# Shaping a Minibinder for a Minor Tail Protein

This site on the minor tail protein poses a problem of mixed chemistry. Aromatic and aliphatic side chains lie among charged residues and exposed backbone, so a binder must cover oily surface without stranding polar groups away from water.

Target: MPELTWSVAWEVAAPPVELLPAQPIPPTPPGDDADEAAAQQYSDDYAAYEVALDEAYHQTQTVLADEQWWSVTRLEFADEAEARTTLPAMVRANASSPYARNFRLETSPPRVWAPVS

Starting minibinder, 73 residues: SQTIDELLHEIKMQLYERIRRNPGRRRYSFTTSEGDRVEAVVLEEVFPYLVFVKVVVNGETVYFFVFFLLPPR

Predicted starting complex, target first:
Amino acid sequence: MPELTWSVAWEVAAPPVELLPAQPIPPTPPGDDADEAAAQQYSDDYAAYEVALDEAYHQTQTVLADEQWWSVTRLEFADEAEARTTLPAMVRANASSPYARNFRLETSPPRVWAPVS
Amino acid sequence: SQTIDELLHEIKMQLYERIRRNPGRRRYSFTTSEGDRVEAVVLEEVFPYLVFVKVVVNGETVYFFVFFLLPPR
């Protein structure tokens, strides 16, 4: 029988960077000898940073809802066993990622070159 | 000790920090909080904000997508 090519396939999102939010900048923690006012200011700044971060994730999620940014990607493996072992590991590693989805196992017949008539 | 999910999350966070701080660098090596050696190589840049990374840790190979504009959640 002809030897099959085995791969893991998934969809990955690559929207233009101009559509993505600017990265919020986390505040710098105060030094160990910071007074109460400096500690309170850091606490307030960090809360504001977390709000900005949540807004950035939401904005990104909105951008990723557009199907035009998604494309299929494949990674080929030496054999069926390697592909079958790798698939669940990739799913687990990327379970919380909004940028990759629909991981699956795929096969293809070997590539055959033929002369053009 | 870390569960597998905690290990993967730590690796992803470490990769996020290192990749964002070292633009253009392809290979990374570090040790987790539990002492696991991690070797990583960027296989593809989905420029400018997303990379596909092959990671070897404890003899196992894992593939990540790392988005380096925002930290992993």

All structures and outcomes are computed rather than measured, with each ranking reflecting a prediction model's assessment of the interface. Each variant is built on and compared with the incumbent, the best design so far. Edits are always to the binder, and carry forward only when a variant becomes the incumbent.

## Variant 1

Q: What does F64→A, in strand 4, do?

A: The variant ranks lower. F64 rests against target A93, and with alanine the model finds no reliable placement for the binder. A methyl group may be too short to cover this spot.

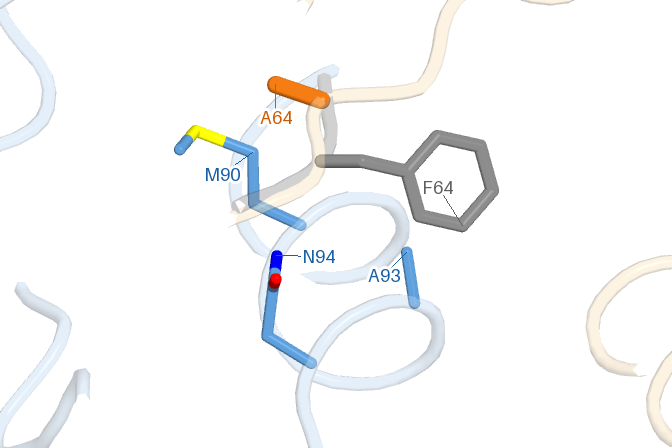
F64→A overlaid on the earlier pose near target M90, A93 and N94, with the old side chain gray, the new orange and target residues blue. The close-ups each come from a single predicted structure, whose polar contacts are dashed; the discussion ignores those that don't recur across predictions.

## Variant 2

Q: How does R73→F, at the binder's C-terminus, fare?

A: It is predicted to weaken binding. R73 forms a salt bridge with target D54 and lies against target Y57. Phenylalanine cannot pair with the acid, which may explain why the binder's position becomes uncertain.

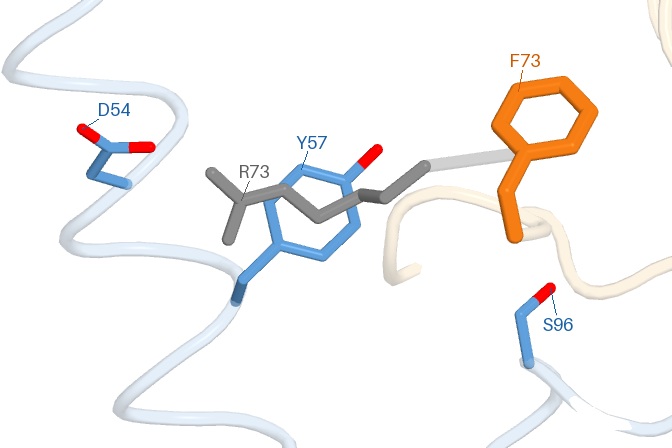
R73→F overlaid on the earlier pose near target D54 and Y57.

## Variant 3

Q: What follows from I4→E in helix 1, F67→D in strand 4 and L70→F in the tail?

A: The ranking is about the same. E4 turns packing against target R92 into a salt bridge, and F70 adds target L53 and T60 to its neighbours A56 and Y57. D67 keeps target Y99 but loses L20. Elsewhere, contact with target L75, a hydrogen bond to Y57 and the salt bridge to D54 disappear, so gains and losses may cancel.

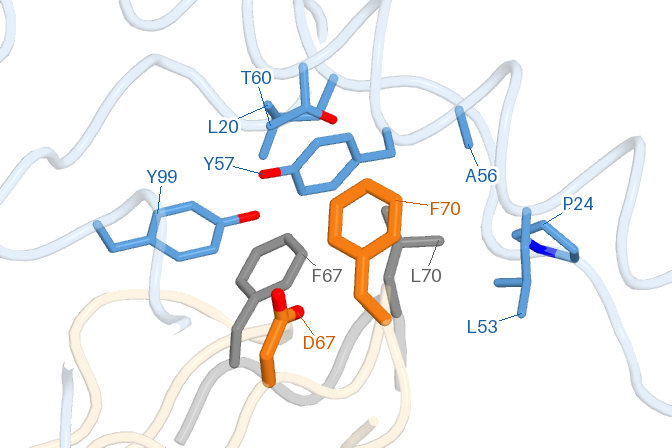
L70→F and F67→D among target L20, L53, Y57, T60 and Y99.

## Variant 4

Q: What happens with F64→S in strand 4?

A: This variant ranks far lower, with no dependable pose. Serine is both small and polar, probably a poor substitute for the ring that covers target A93.

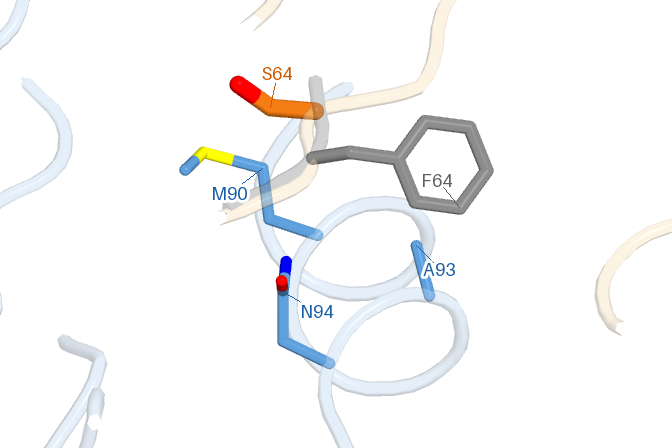
F64→S overlaid on the earlier pose near target M90, A93 and N94.

## Variant 5

Q: How do I4→W and L8→W in helix 1 combine with F65→T in strand 4?

A: Predicted binding weakens. In the incumbent, the two helix residues cover target R92 and A93, while F65 meets target W10, V12 and A100. The new complex is uncertain, and no single edit can be blamed.

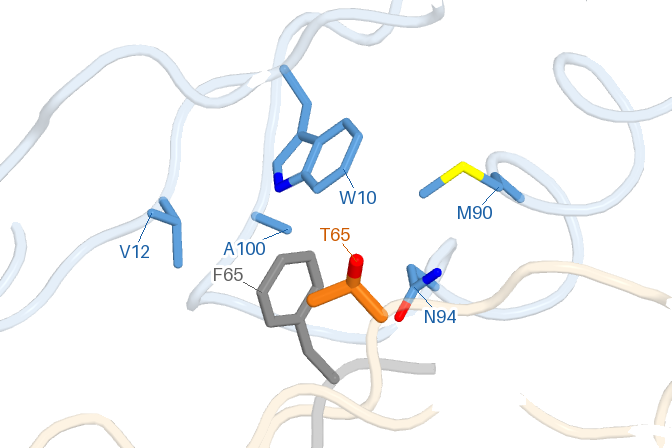
F65→T overlaid on the earlier pose near target W10, V12 and A100.

## Variant 6

Q: Where does F65→H, in strand 4, rank?

A: It ranks far higher and becomes the incumbent. Histidine gives up target A100 but retains packing with V12 and the backbone hydrogen bond to N94. It also hydrogen-bonds to target W10, which phenylalanine only presses against. Supplying the indole with a polar partner while keeping a flat ring plausibly explains the gain.

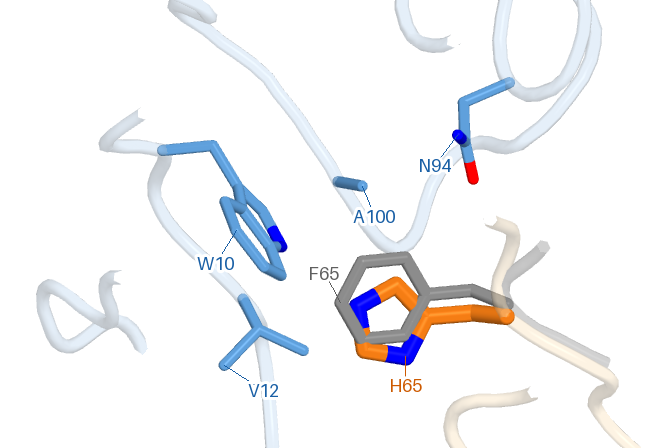
F65→H beside target W10, V12, N94 and A100.

## Variant 7

Q: What comes of L8→F in helix 1, E44→Q in strand 2 and Y49→R in the following loop?

A: Binding is predicted to weaken sharply. F8 still meets target R92 and A93, and Q44 loses only a faint contact with target T73. R49 keeps target V17 and L20 but loses A14 and P15, including the hydrogen bond to the latter's backbone. That makes the loop edit a suspect, though it is not isolated.

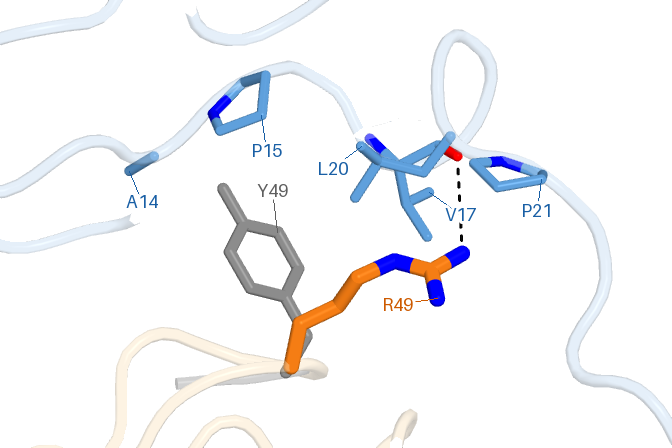
Y49→R beside target A14, P15, V17 and L20.

## Variant 8

Q: What is the effect of F67→R in strand 4?

A: The ranking falls steeply, and the binder cannot be placed with confidence. F67 lies against target L20 and Y99, a largely nonpolar surface that may accommodate a long cation poorly.

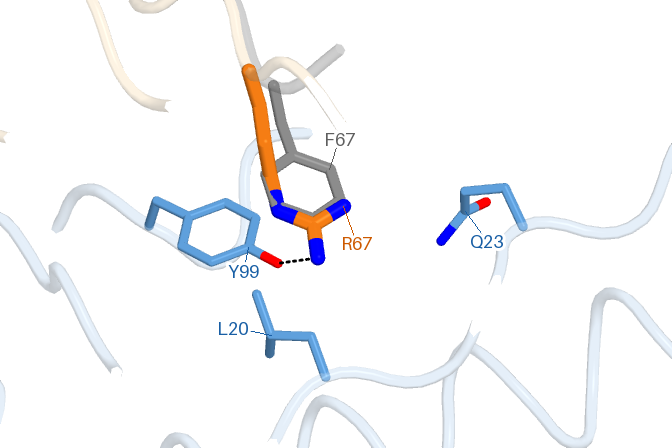
F67→R near target L20, Q23 and Y99.

## Variant 9

Q: How does L50→G, in strand 3, compare?

A: It ranks far lower. Leucine's contact with target Y99 vanishes, and binder F67 also loses target L20. Glycine probably leaves a gap and loosens the strand.

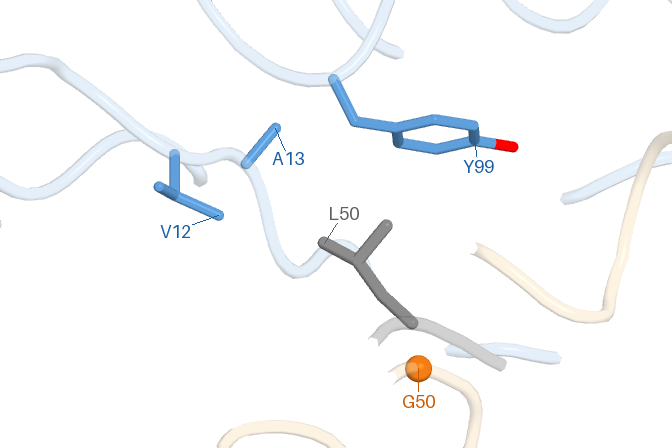
L50→G near target V12, A13 and Y99.

## Variant 10

Q: What does F67→K do in strand 4?

A: Much weaker binding is predicted. The ring against target L20 and Y99 is gone, and no trustworthy pose emerges. The parallel with arginine suggests that long, positive side chains are unsuitable here.

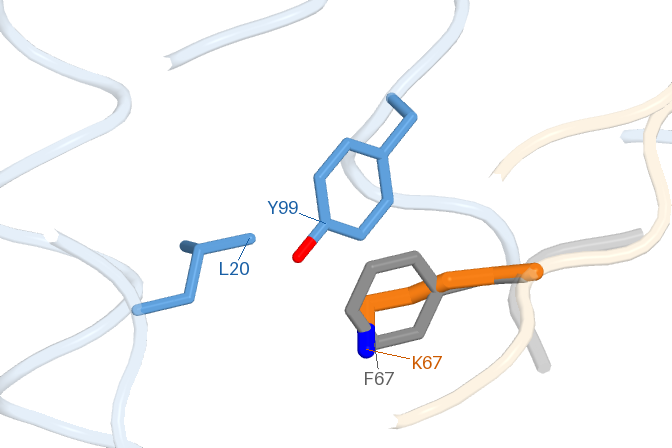
F67→K near target L20 and Y99.

## Variant 11

Q: How does the terminal edit R73→F fare with binder H65 present?

A: It ranks far below the incumbent, again without a reliable pose. Arginine's pairing with target D54, alongside its packing against Y57, apparently still matters.

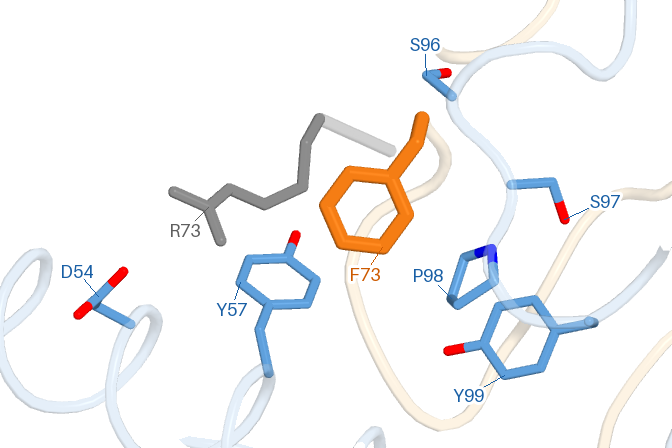
R73→F overlaid on the earlier pose near target D54, Y57 and Y99.

## Variant 12

Q: What results from E44→Y in strand 2, Y63→L in strand 4 and R73→V in the tail?

A: The variant ranks far lower, and the binder sits differently. Y63 nestles among target L75, F77, T86 and M90 with a backbone hydrogen bond to N94, whereas L63 holds no steady contact. V73 gives up target D54 and Y57 and merely grazes Q23, while position 44 shifts its faint contact from target T73 to V12. Either of the first two losses could drive the drop.

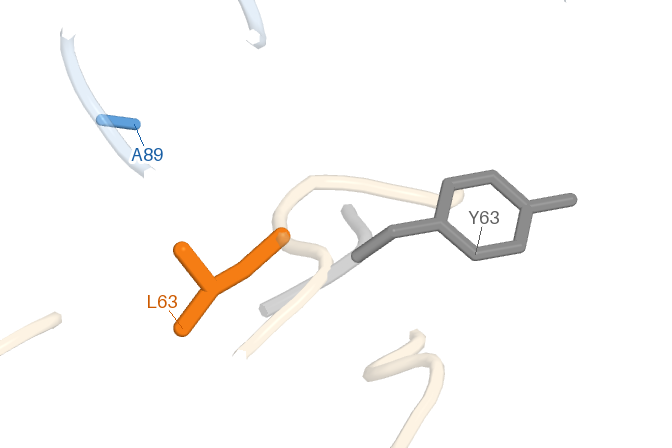
Y63→L near target A89, with the old binder overlaid on the new pose.

## Variant 13

Q: How do E44→A, F52→Y and F64→Y, in strands 2, 3 and 4, perform together?

A: They are predicted to weaken binding greatly, leaving the pose unresolved. E44 only brushes target T73, but F52 meets target W10, L75 and M90, and F64 covers target A93. New hydroxyls may be costly to bury there, although the edits' effects cannot be separated.

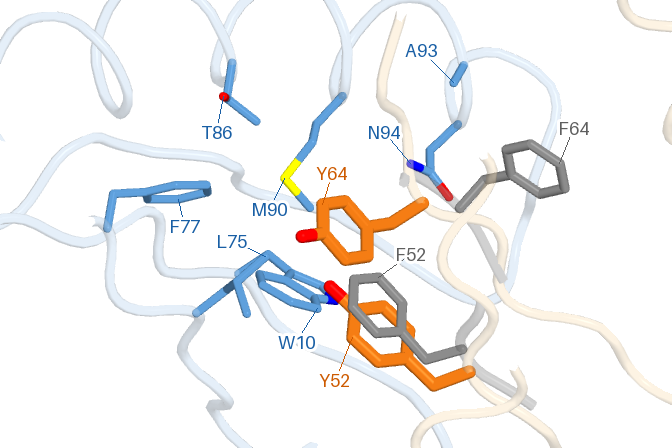
F64→Y and F52→Y overlaid on the earlier pose near target W10, L75, M90 and A93.

## Variant 14

Q: What happens with the loop edit Y49→L?

A: Predicted binding is essentially unchanged. Leucine keeps target A14, P15 and V17, while losing L20 and the hydrogen bond to P15's backbone. Nonpolar coverage therefore seems more important than that bond.

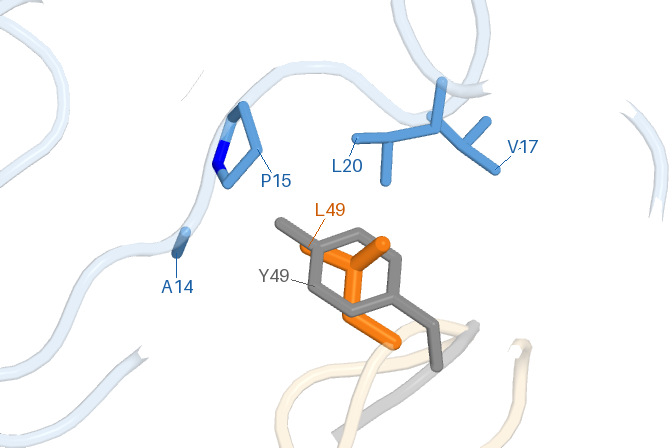
Y49→L beside target A14, P15, V17 and L20.

## Variant 15

Q: Where does F68→L, just after strand 4, rank?

A: It ranks higher, making this the incumbent. F68 only skims target Q23, and leucine has no lasting target contact, so the contacts do not explain the gain.

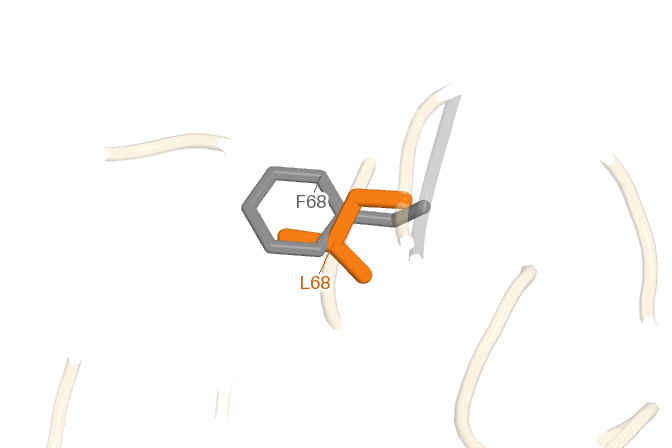
F68→L, with no target residue close enough to draw.

## Variant 16

Q: What does F52→Y in strand 3 do alone?

A: Predicted binding drops sharply. Tyrosine keeps target W10 but loses L75 and M90. Binder Y63 also loses target F77, and binder H65 its hydrogen bonds to target W10 and N94. One hydroxyl in this oily patch appears to unsettle the neighbouring strand.

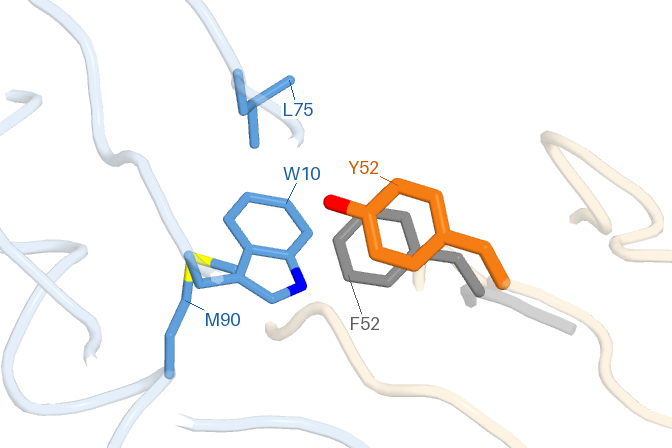
F52→Y beside target W10, L75 and M90.

## Variant 17

Q: How does F47→W, in strand 2, fare?

A: It ranks about level with the incumbent. Tryptophan keeps target A14 and adds packing against P15 plus a hydrogen bond to its backbone, yet these bring no evident benefit.

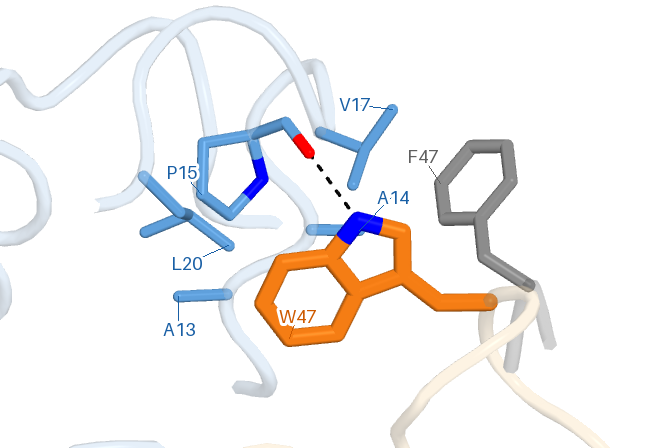
F47→W near target A14, P15 and V17.

## Variant 18

Q: What about F47→A at the same position?

A: Binding is predicted to strengthen, and the variant becomes the incumbent. Contact with target A14 fades to a graze, and binder H65 loses packing against target W10, but binder V46 now meets target V12. The smaller side chain may let the strand settle differently.

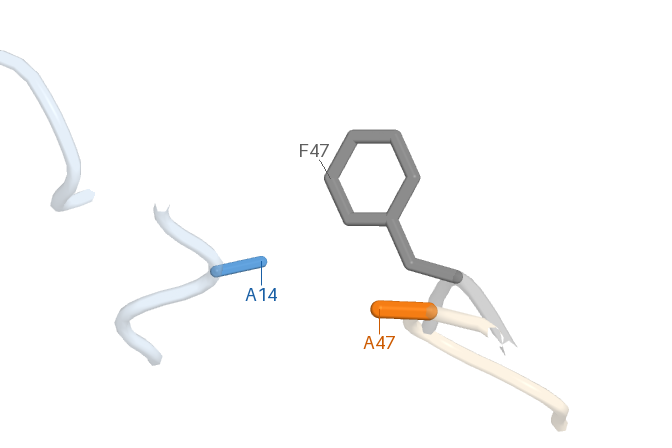
F47→A beside target A14.

## Variant 19

Q: What follows from I4→V and E17→L in helix 1, with F67→D in strand 4?

A: The combination ranks higher and becomes the incumbent. V4 maintains contact with target R92, and position 17 has no steady target partner before or after. D67 keeps target Y99 but loses L20, while binder Y49 gains target Y99 and binder L69 gains target V17. A shorter residue at 67 may let its neighbours close in, but no edit can be credited alone.

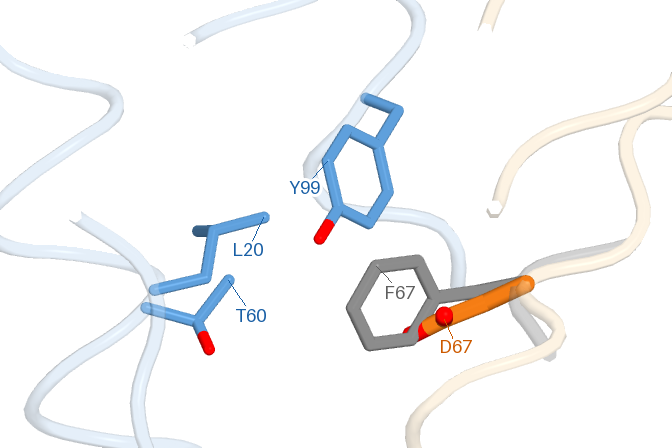
F67→D near target L20, T60 and Y99.

## What this target wants

The best design overall is variant 19, which ranks far above the start and carries I4→V, E17→L, F47→A, F65→H, F67→D and F68→L.

Final sequence: SQTVDELLHEIKMQLYLRIRRNPGRRRYSFTTSEGDRVEAVVLEEVAPYLVFVKVVVNGETVYFHVDLLLPPR

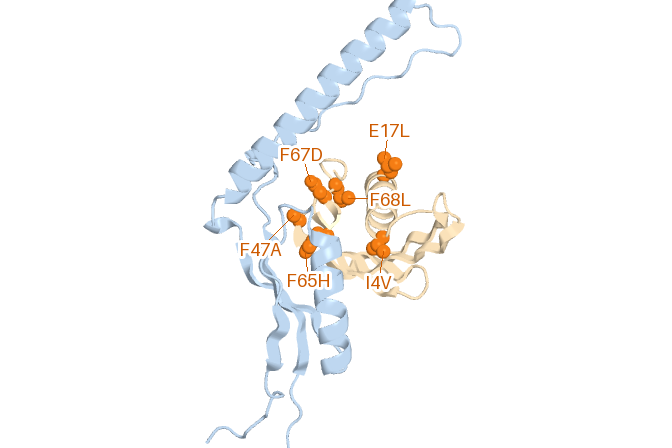
The final complex, with the target pale blue, the binder pale orange and side chains that differ from the start as orange spheres.

The predictions favor a hydrophobic centre: binder F52 and Y63 over target L75 and M90, binder F64 on target A93, and binder L50 on target Y99. Beside it, they prefer histidine at binder position 65, able to hydrogen-bond with target W10. At the edges, they favor binder R73 paired with target D54, tyrosine or leucine at binder position 49, alanine at 47 and leucine at 68.

On the binder, the predictions argue against a hydroxyl on the ring at 52, small residues at 64, glycine at 50 and phenylalanine at 73. Position 67 accepts phenylalanine or, alongside other edits, aspartate, while arginine and lysine are best avoided there.